The target is a response regulator receiver domain-containing protein from Novosphingobium, possibly a single domain of it, with the sequence: MHIDSHSSGLSALVVDDNGLIALDTREVLIELGFPEVHIAADGGEALARLAHRSYDWALVDGTLKGGDLECVVGRLDEKGIPLVFVCSQPDGSDIAVERDGRLFIARPYGKKNLAALILPSA

The starting design is a 73-residue minibinder: DKEREAIKEIKSLFSILERLFERRRDNEEALEEIAREFLKIIKKFPPKYKKVFKELFKKHPEIAKYFEDWLNQ

The site comprises target residues G19, L20, I21, L23, D24, E27 and E31, which are helical, and D17, N18, R107, P108 and Y109, which lie in loops. It sets a hydrophobic patch beside an acidic stretch. In the starting design, binder L13, I16 and L20 of helix 1 join F38 and I41 of helix 2 around target L20, while binder R19, R23 and R24 meet the acids. All structures and outcomes here are computed rather than measured, and real binding may differ. Each mutant is made from and compared with the current lead, initially the starting design.

## Mutant 1: R23H, E33V, E37L, F38L

The combination of R23H, E33V, E37L and F38L is computed to be strongly unfavorable. In the current lead, R23 forms a salt bridge with target D24, while on helix 2, E33 and E37 lie against target L23 and F38 against target L20. The mutant cannot be placed reliably, so its contacts are unknown. A mostly neutral histidine would probably forfeit the salt bridge, but any of the replacements could contribute.

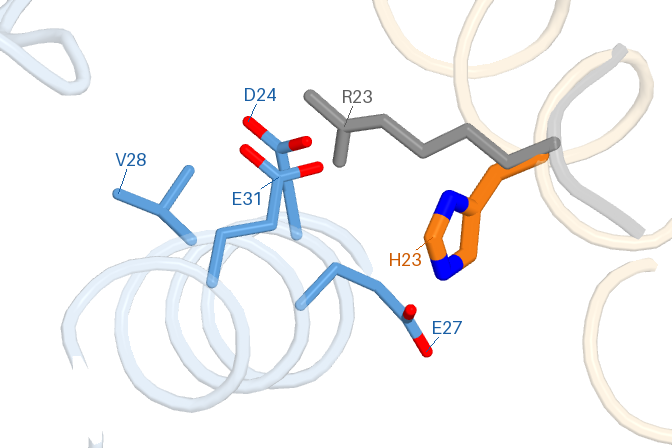
R23H, overlaid on the current lead's pose near target D24, E27, V28 and E31, with the old side chain in gray, the new in orange and target residues in blue. Dashes in these pictures mark polar contacts in a single prediction; the text counts only contacts that most of the models share.

## Mutant 2: R23W, F38L

With R23W and F38L, the design is a poorer predicted binder. Tryptophan rests against target D24 and E27 but cannot reproduce the arginine's salt bridge. Binder L38 still reaches target L20, while binder L13 loses contact with target I21. The missing charge is a plausible cause, though the smaller side chain at position 38 may also matter.

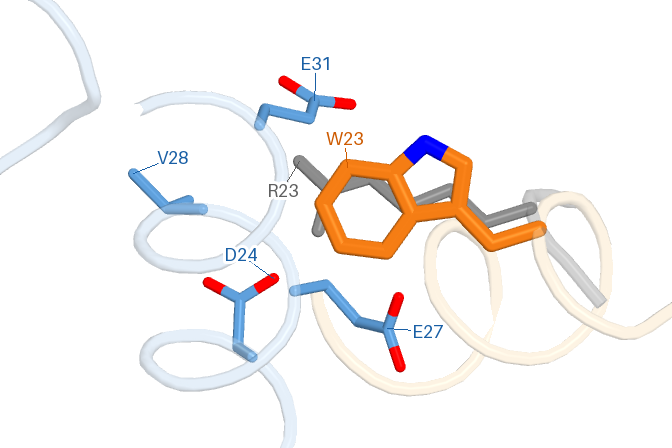
R23W beside target D24, E27, V28 and E31.

## Mutant 3: E33D, E37D

The calculation strongly disfavors E33D with E37D. Both helix 2 glutamates originally lean on target L23, and E37 also on target G19; the mutant has no dependable binding geometry. Aspartate keeps the charge but is one methylene shorter, suggesting that reach, or glutamate's greater helix propensity, matters at one or both positions.

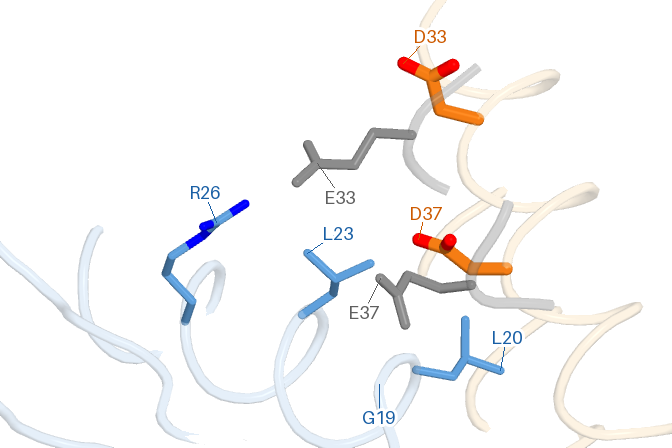
E37D and E33D with target G19, L20, L23 and R26.

## Mutant 4: I16F, R19Y, R23N, E33K

Together, I16F, R19Y, R23N and E33K are computed to be unfavorable. The mutant gives up both arginines that pair with target D24, enlarges the side chain lying against target L20 and D24, and reverses a charge beside target L23. Leaving D24 without its cationic partners may be costly, but the predicted complex is too uncertain to confirm this.

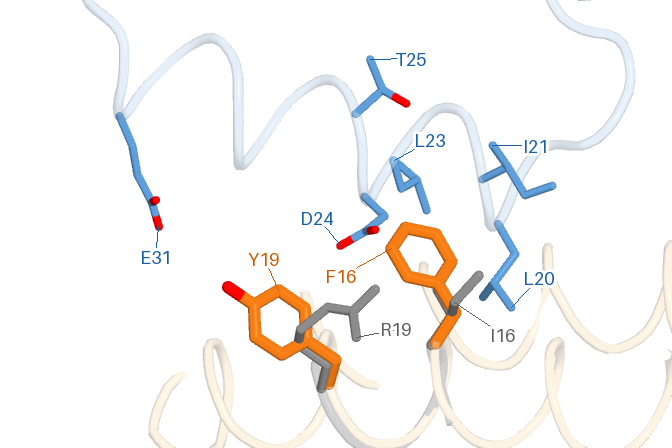
I16F and R19Y, superimposed on the current lead's pose, with target L20, I21, L23, D24, T25 and E31.

## Mutant 5: L17M, R24Y, I34L, I41Y

Introducing L17M, R24Y, I34L and I41Y gives a much poorer predicted binder. In the current lead, L17 and I34 only graze the target, R24 pairs with target E27, and I41 fits against target N18 and L20. No trustworthy arrangement emerges for the mutant. Tyrosine may be too bulky at position 41, or the replacements may disturb packing between the binder's helices.

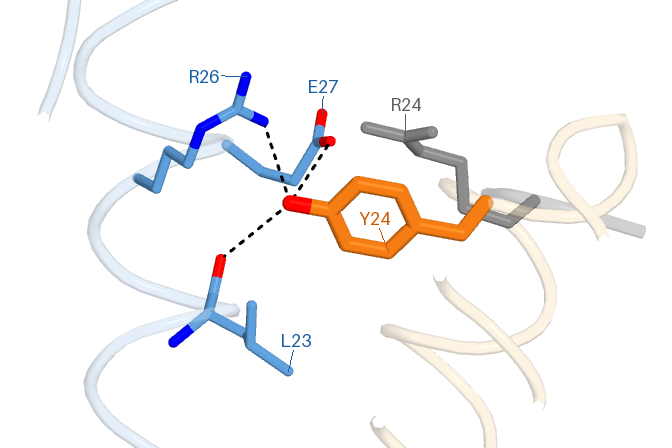
R24Y near target L23, R26 and E27.

## Mutant 6: L20Q, E37K

L20Q with E37K is disfavored by the calculation. Binder L20 sits against target L20, L23 and D24; glutamine gains hydrogen bonds to target D24 and E27 but loses L23. On helix 2, K37 retains target L23 but leaves G19, and binder E33 also slips off L23. Binder I16 and I34 gain contacts with target I21 and L20, respectively. The new hydrogen bonds may not repay the cost of burying a polar amide, although the charge reversal could share responsibility.

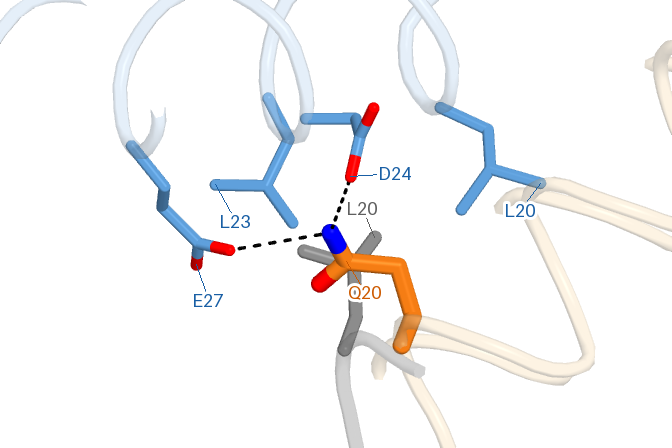
Binder L20Q among target L20, L23, D24 and E27.

## Mutant 7: R23K, R24F

R23K with R24F is favored by the calculation, and this mutant becomes the current lead. On helix 1, K23 exchanges the arginine's salt bridge to target D24 for bridges to target E27 and E31, while binder R19 continues to serve D24. F24 lies against target E27 where R24 paired with it, and removes a positive charge close to target R26. Binder E33 loses its contact with target L23. Better placement of charge and relief of repulsion are both reasonable explanations, but their contributions cannot be separated.

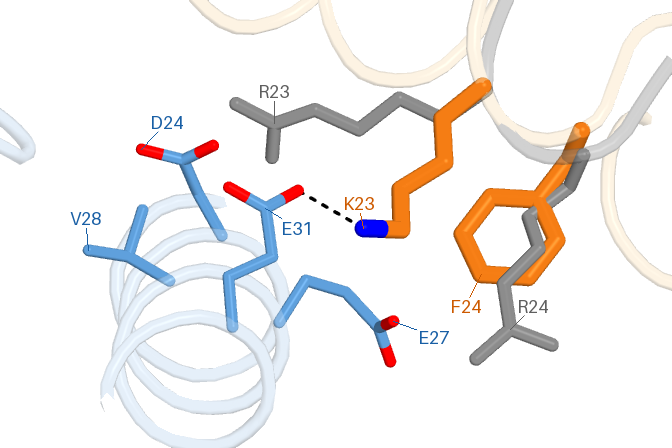
R23K and R24F with target D24, E27, V28 and E31.

## Mutant 8: I16P, E37Q

The mutant carrying I16P and E37Q is a far poorer predicted binder. Binder I16 previously covers target L20 and D24, and E37 meets target G19; the new contacts cannot be assigned. Proline lacks a backbone amide hydrogen and probably distorts helix 1 within the binding face, though an effect of E37Q is not excluded.

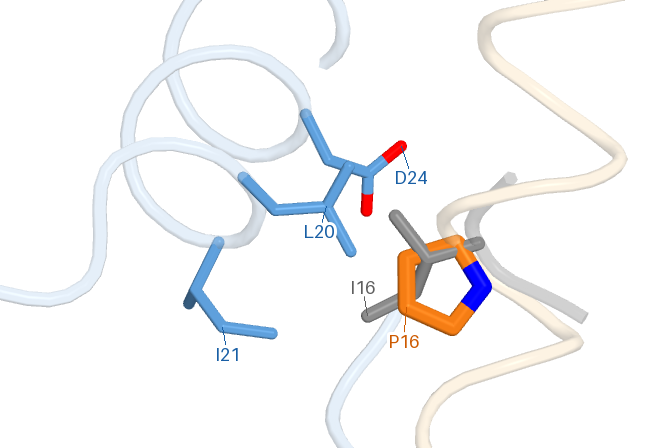
I16P opposite target L20, I21 and D24.

## Mutant 9: S12Y, E33Q

The mutant carrying S12Y and E33Q is a better predicted binder, and both replacements are kept. Serine on helix 1 only brushes target P108, whereas tyrosine settles against it. Q33 makes a marginal contact with target L23, where the glutamate has no persistent one. Aromatic rings pack well on proline, so extending the interface to this loop is a likely explanation, although S12Y is not tested alone.

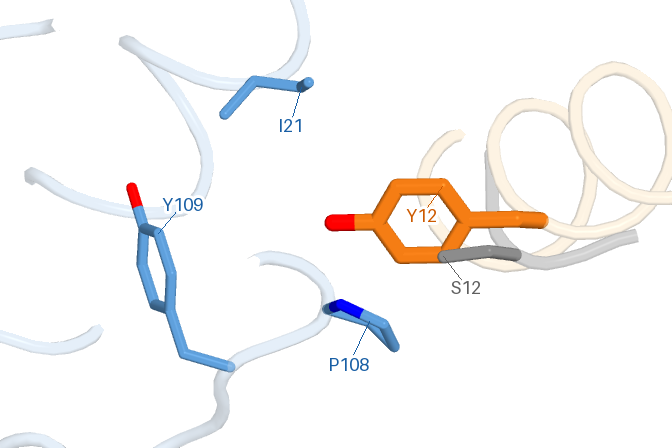
S12Y with target I21, P108 and Y109.

## Mutant 10: R19Y, E37A

Pairing R19Y with E37A is computed to be highly unfavorable. In the current lead, R19 supplies the remaining salt bridge to target D24, and E37 lies over target G19 and L20. Tyrosine lacks the charge and alanine the reach, so both helices may lose support, but the mutant's position on the target is unresolved.

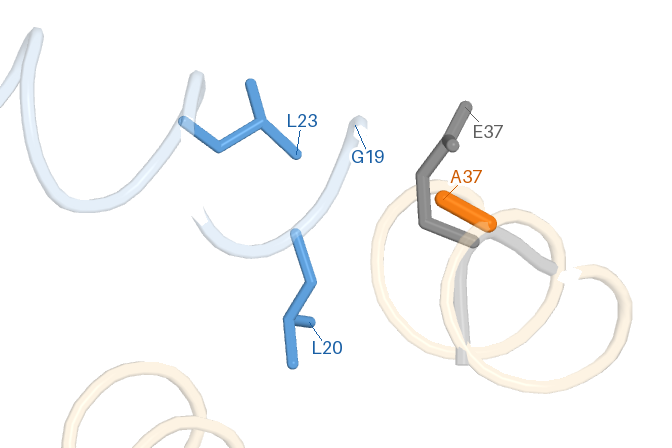
E37A, overlaid on the current lead's pose, with target G19, L20 and L23.

## Mutant 11: I41V, E55D

I41V and E55D leave the prediction essentially unchanged, and the current lead stands. The shorter valine keeps target L20 but releases N18, while binder E37 gains contact with target L23. Position 55, on helix 3, does not engage the target with either acid. Binder position 41 thus appears to tolerate a smaller branched side chain.

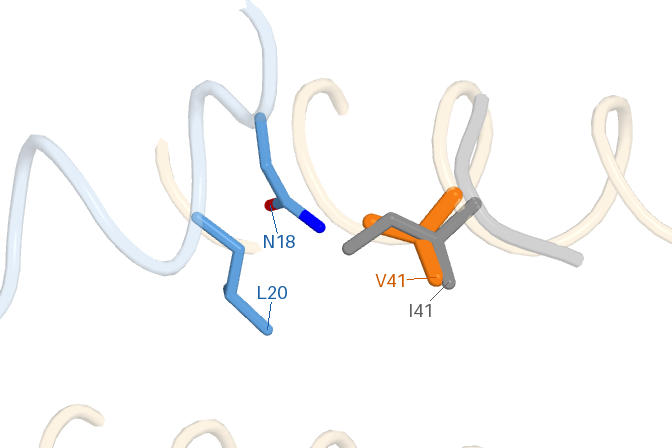
I41V next to target N18 and L20.

## Mutant 12: E32R, E55D

The calculation is indifferent to E32R with E55D, and neither is retained. Neither position has a lasting target contact before or after, which probably explains why even a charge reversal on helix 2 is tolerated here.

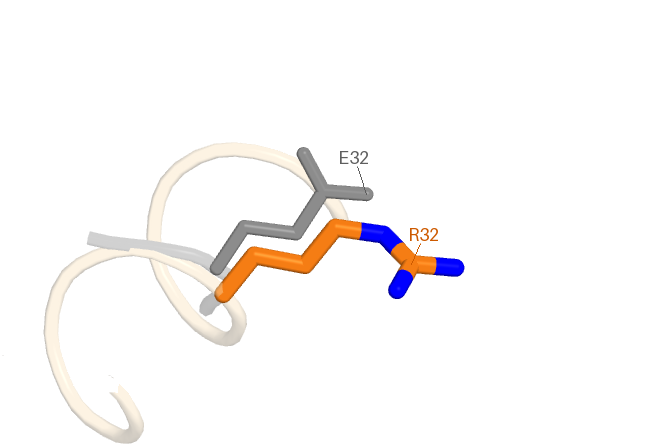
E32R, with no target residue near enough to draw.

## Mutant 13: E29A, E55D

E29A with E55D is computed to be neutral, so the current lead is unchanged. Binder position 29 lies on helix 2 outside the interface, and alanine, which suits helices, has no target interaction to replace. D55 again stays clear of the target.

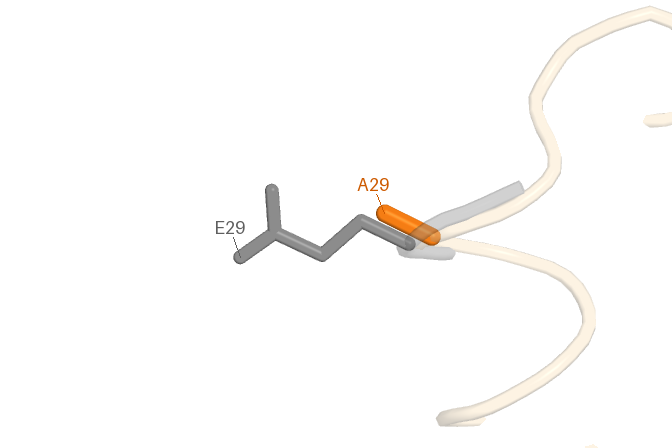
E29A, with no target residue in range.

## Mutant 14: R19K, E37V

Combining R19K and E37V yields a much poorer predicted binder. The original residues contact target D24 and target G19 and L20, respectively, and no reliable complex is obtained after the change. Lysine preserves the charge but may not match arginine's reach or hydrogen-bonding geometry. Alternatively, the short, β-branched valine may fit helix 2 badly.

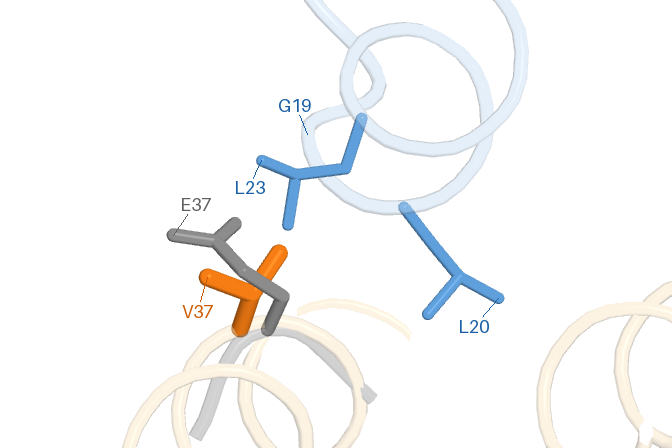
E37V, superimposed on the current lead's pose, beside target G19, L20 and L23.

## Mutant 15: F24L, E37R

F24L together with E37R is heavily disfavored by the calculation. The replacements remove the aromatic ring lying on target E27 and put a long cation where glutamate meets target G19 and L20. Either could be disruptive; with the mutant's placement in doubt, the contacts cannot say which.

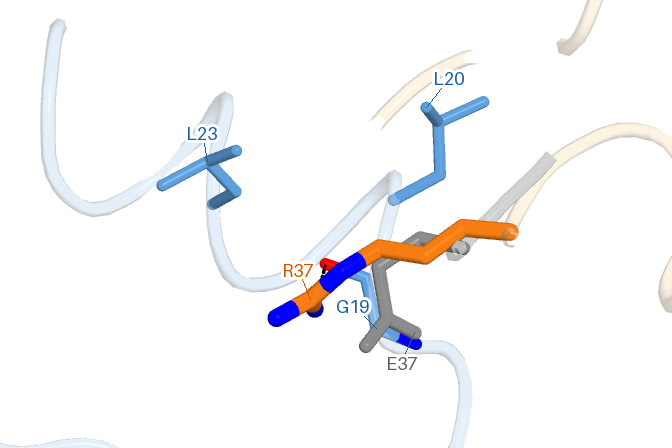
E37R near target G19, L20 and L23.

## Mutant 16: L13H, D26G, I41V, E68P

The set L13H, D26G, I41V and E68P is computed to be favorable, and all four pass into the current lead. Where binder L13 by now contacts only target I21, histidine touches both L20 and I21 and hydrogen-bonds to target N18. V41 again keeps target L20 and releases N18. Binder positions 26, in a loop, and 68, in helix 5, remain outside the interface. Since I41V appears neutral in mutant 11, H13 is the likeliest contributor, though glycine and proline could act through the binder's fold.

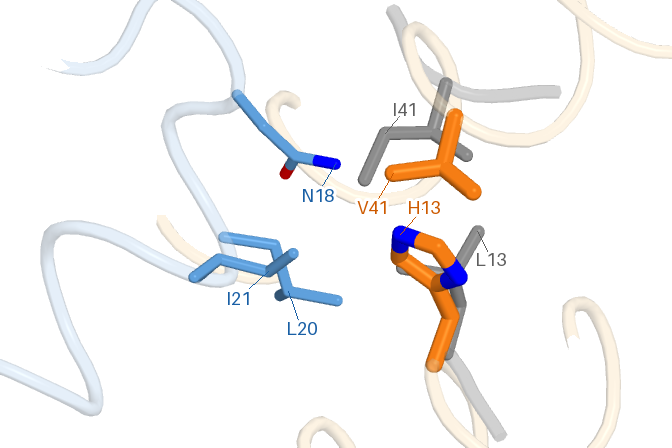
L13H and I41V with target N18, L20 and I21.

## Mutant 17: S15A, E32R

S15A with E32R gives a comparable predicted binder and is not carried forward. Neither position, on helices 1 and 2 respectively, holds a consistent target contact. Binder Y12 gains a contact with target I21, without evident benefit.

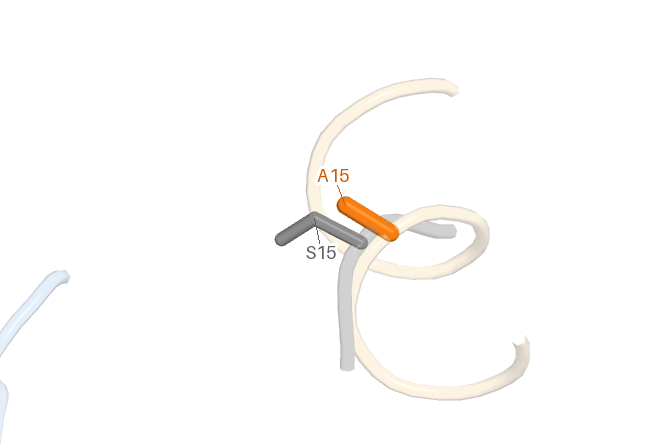
S15A, with no target residue close enough to show.

## Mutant 18: E55D, H60Y

E55D and H60Y make no appreciable computed difference, and the current lead is retained. These helix 3 and loop positions do not engage the target in either form, so the tyrosine presumably has nothing to add to the interface.

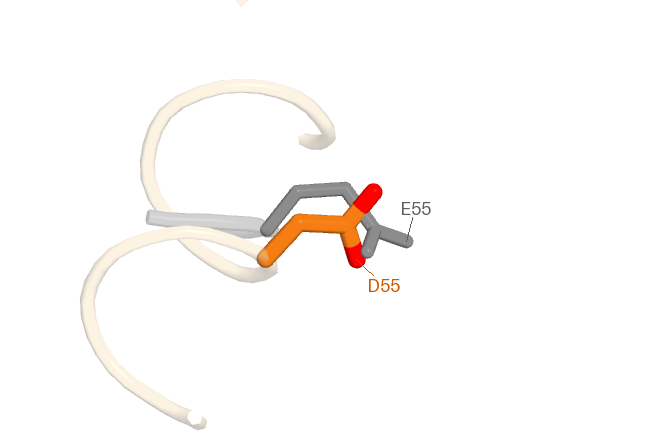
E55D, with no target residue within drawing distance.

## The resulting design and the target's preferences

The best design overall is mutant 16, a far better predicted binder than the start, carrying S12Y, L13H, R23K, R24F, D26G, E33Q, I41V and E68P. Its interface is modelled with confidence, and its sequence is: DKEREAIKEIKYHFSILERLFEKFRGNEEALEQIAREFLKVIKKFPPKYKKVFKELFKKHPEIAKYFPDWLNQ

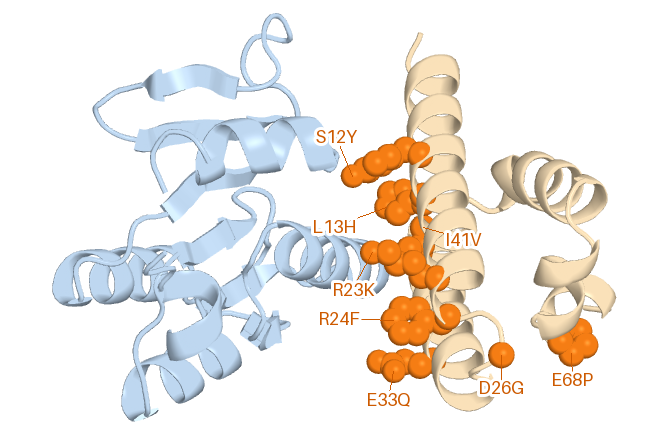
The whole final complex, with the target in pale blue, the binder in pale orange and side chains that differ from the start as orange spheres.

The predictions favor a binder that surrounds target L20 with hydrophobic side chains, here binder I16, L20, F38 and either valine or isoleucine at position 41. Along the acidic stretch, they favor binder R19 paired with target D24, binder K23 reaching target E31, and an uncharged aromatic, binder F24, against target E27. At the loops, the preferred design places binder Y12 on target P108 and uses binder H13 to combine packing with a hydrogen bond to target N18.

Glutamate is the safest choice at binder position 37, over target G19 and L20: every mutant replacing it is disfavored, although each also carries another change. With the same reservation, the predictions argue against replacing binder R19, removing the positive charge at position 23, making position 20 polar or putting proline at position 16. Changes confined to positions outside the interface, such as binder 15, 29, 32, 55 and 60, are expected to offer little.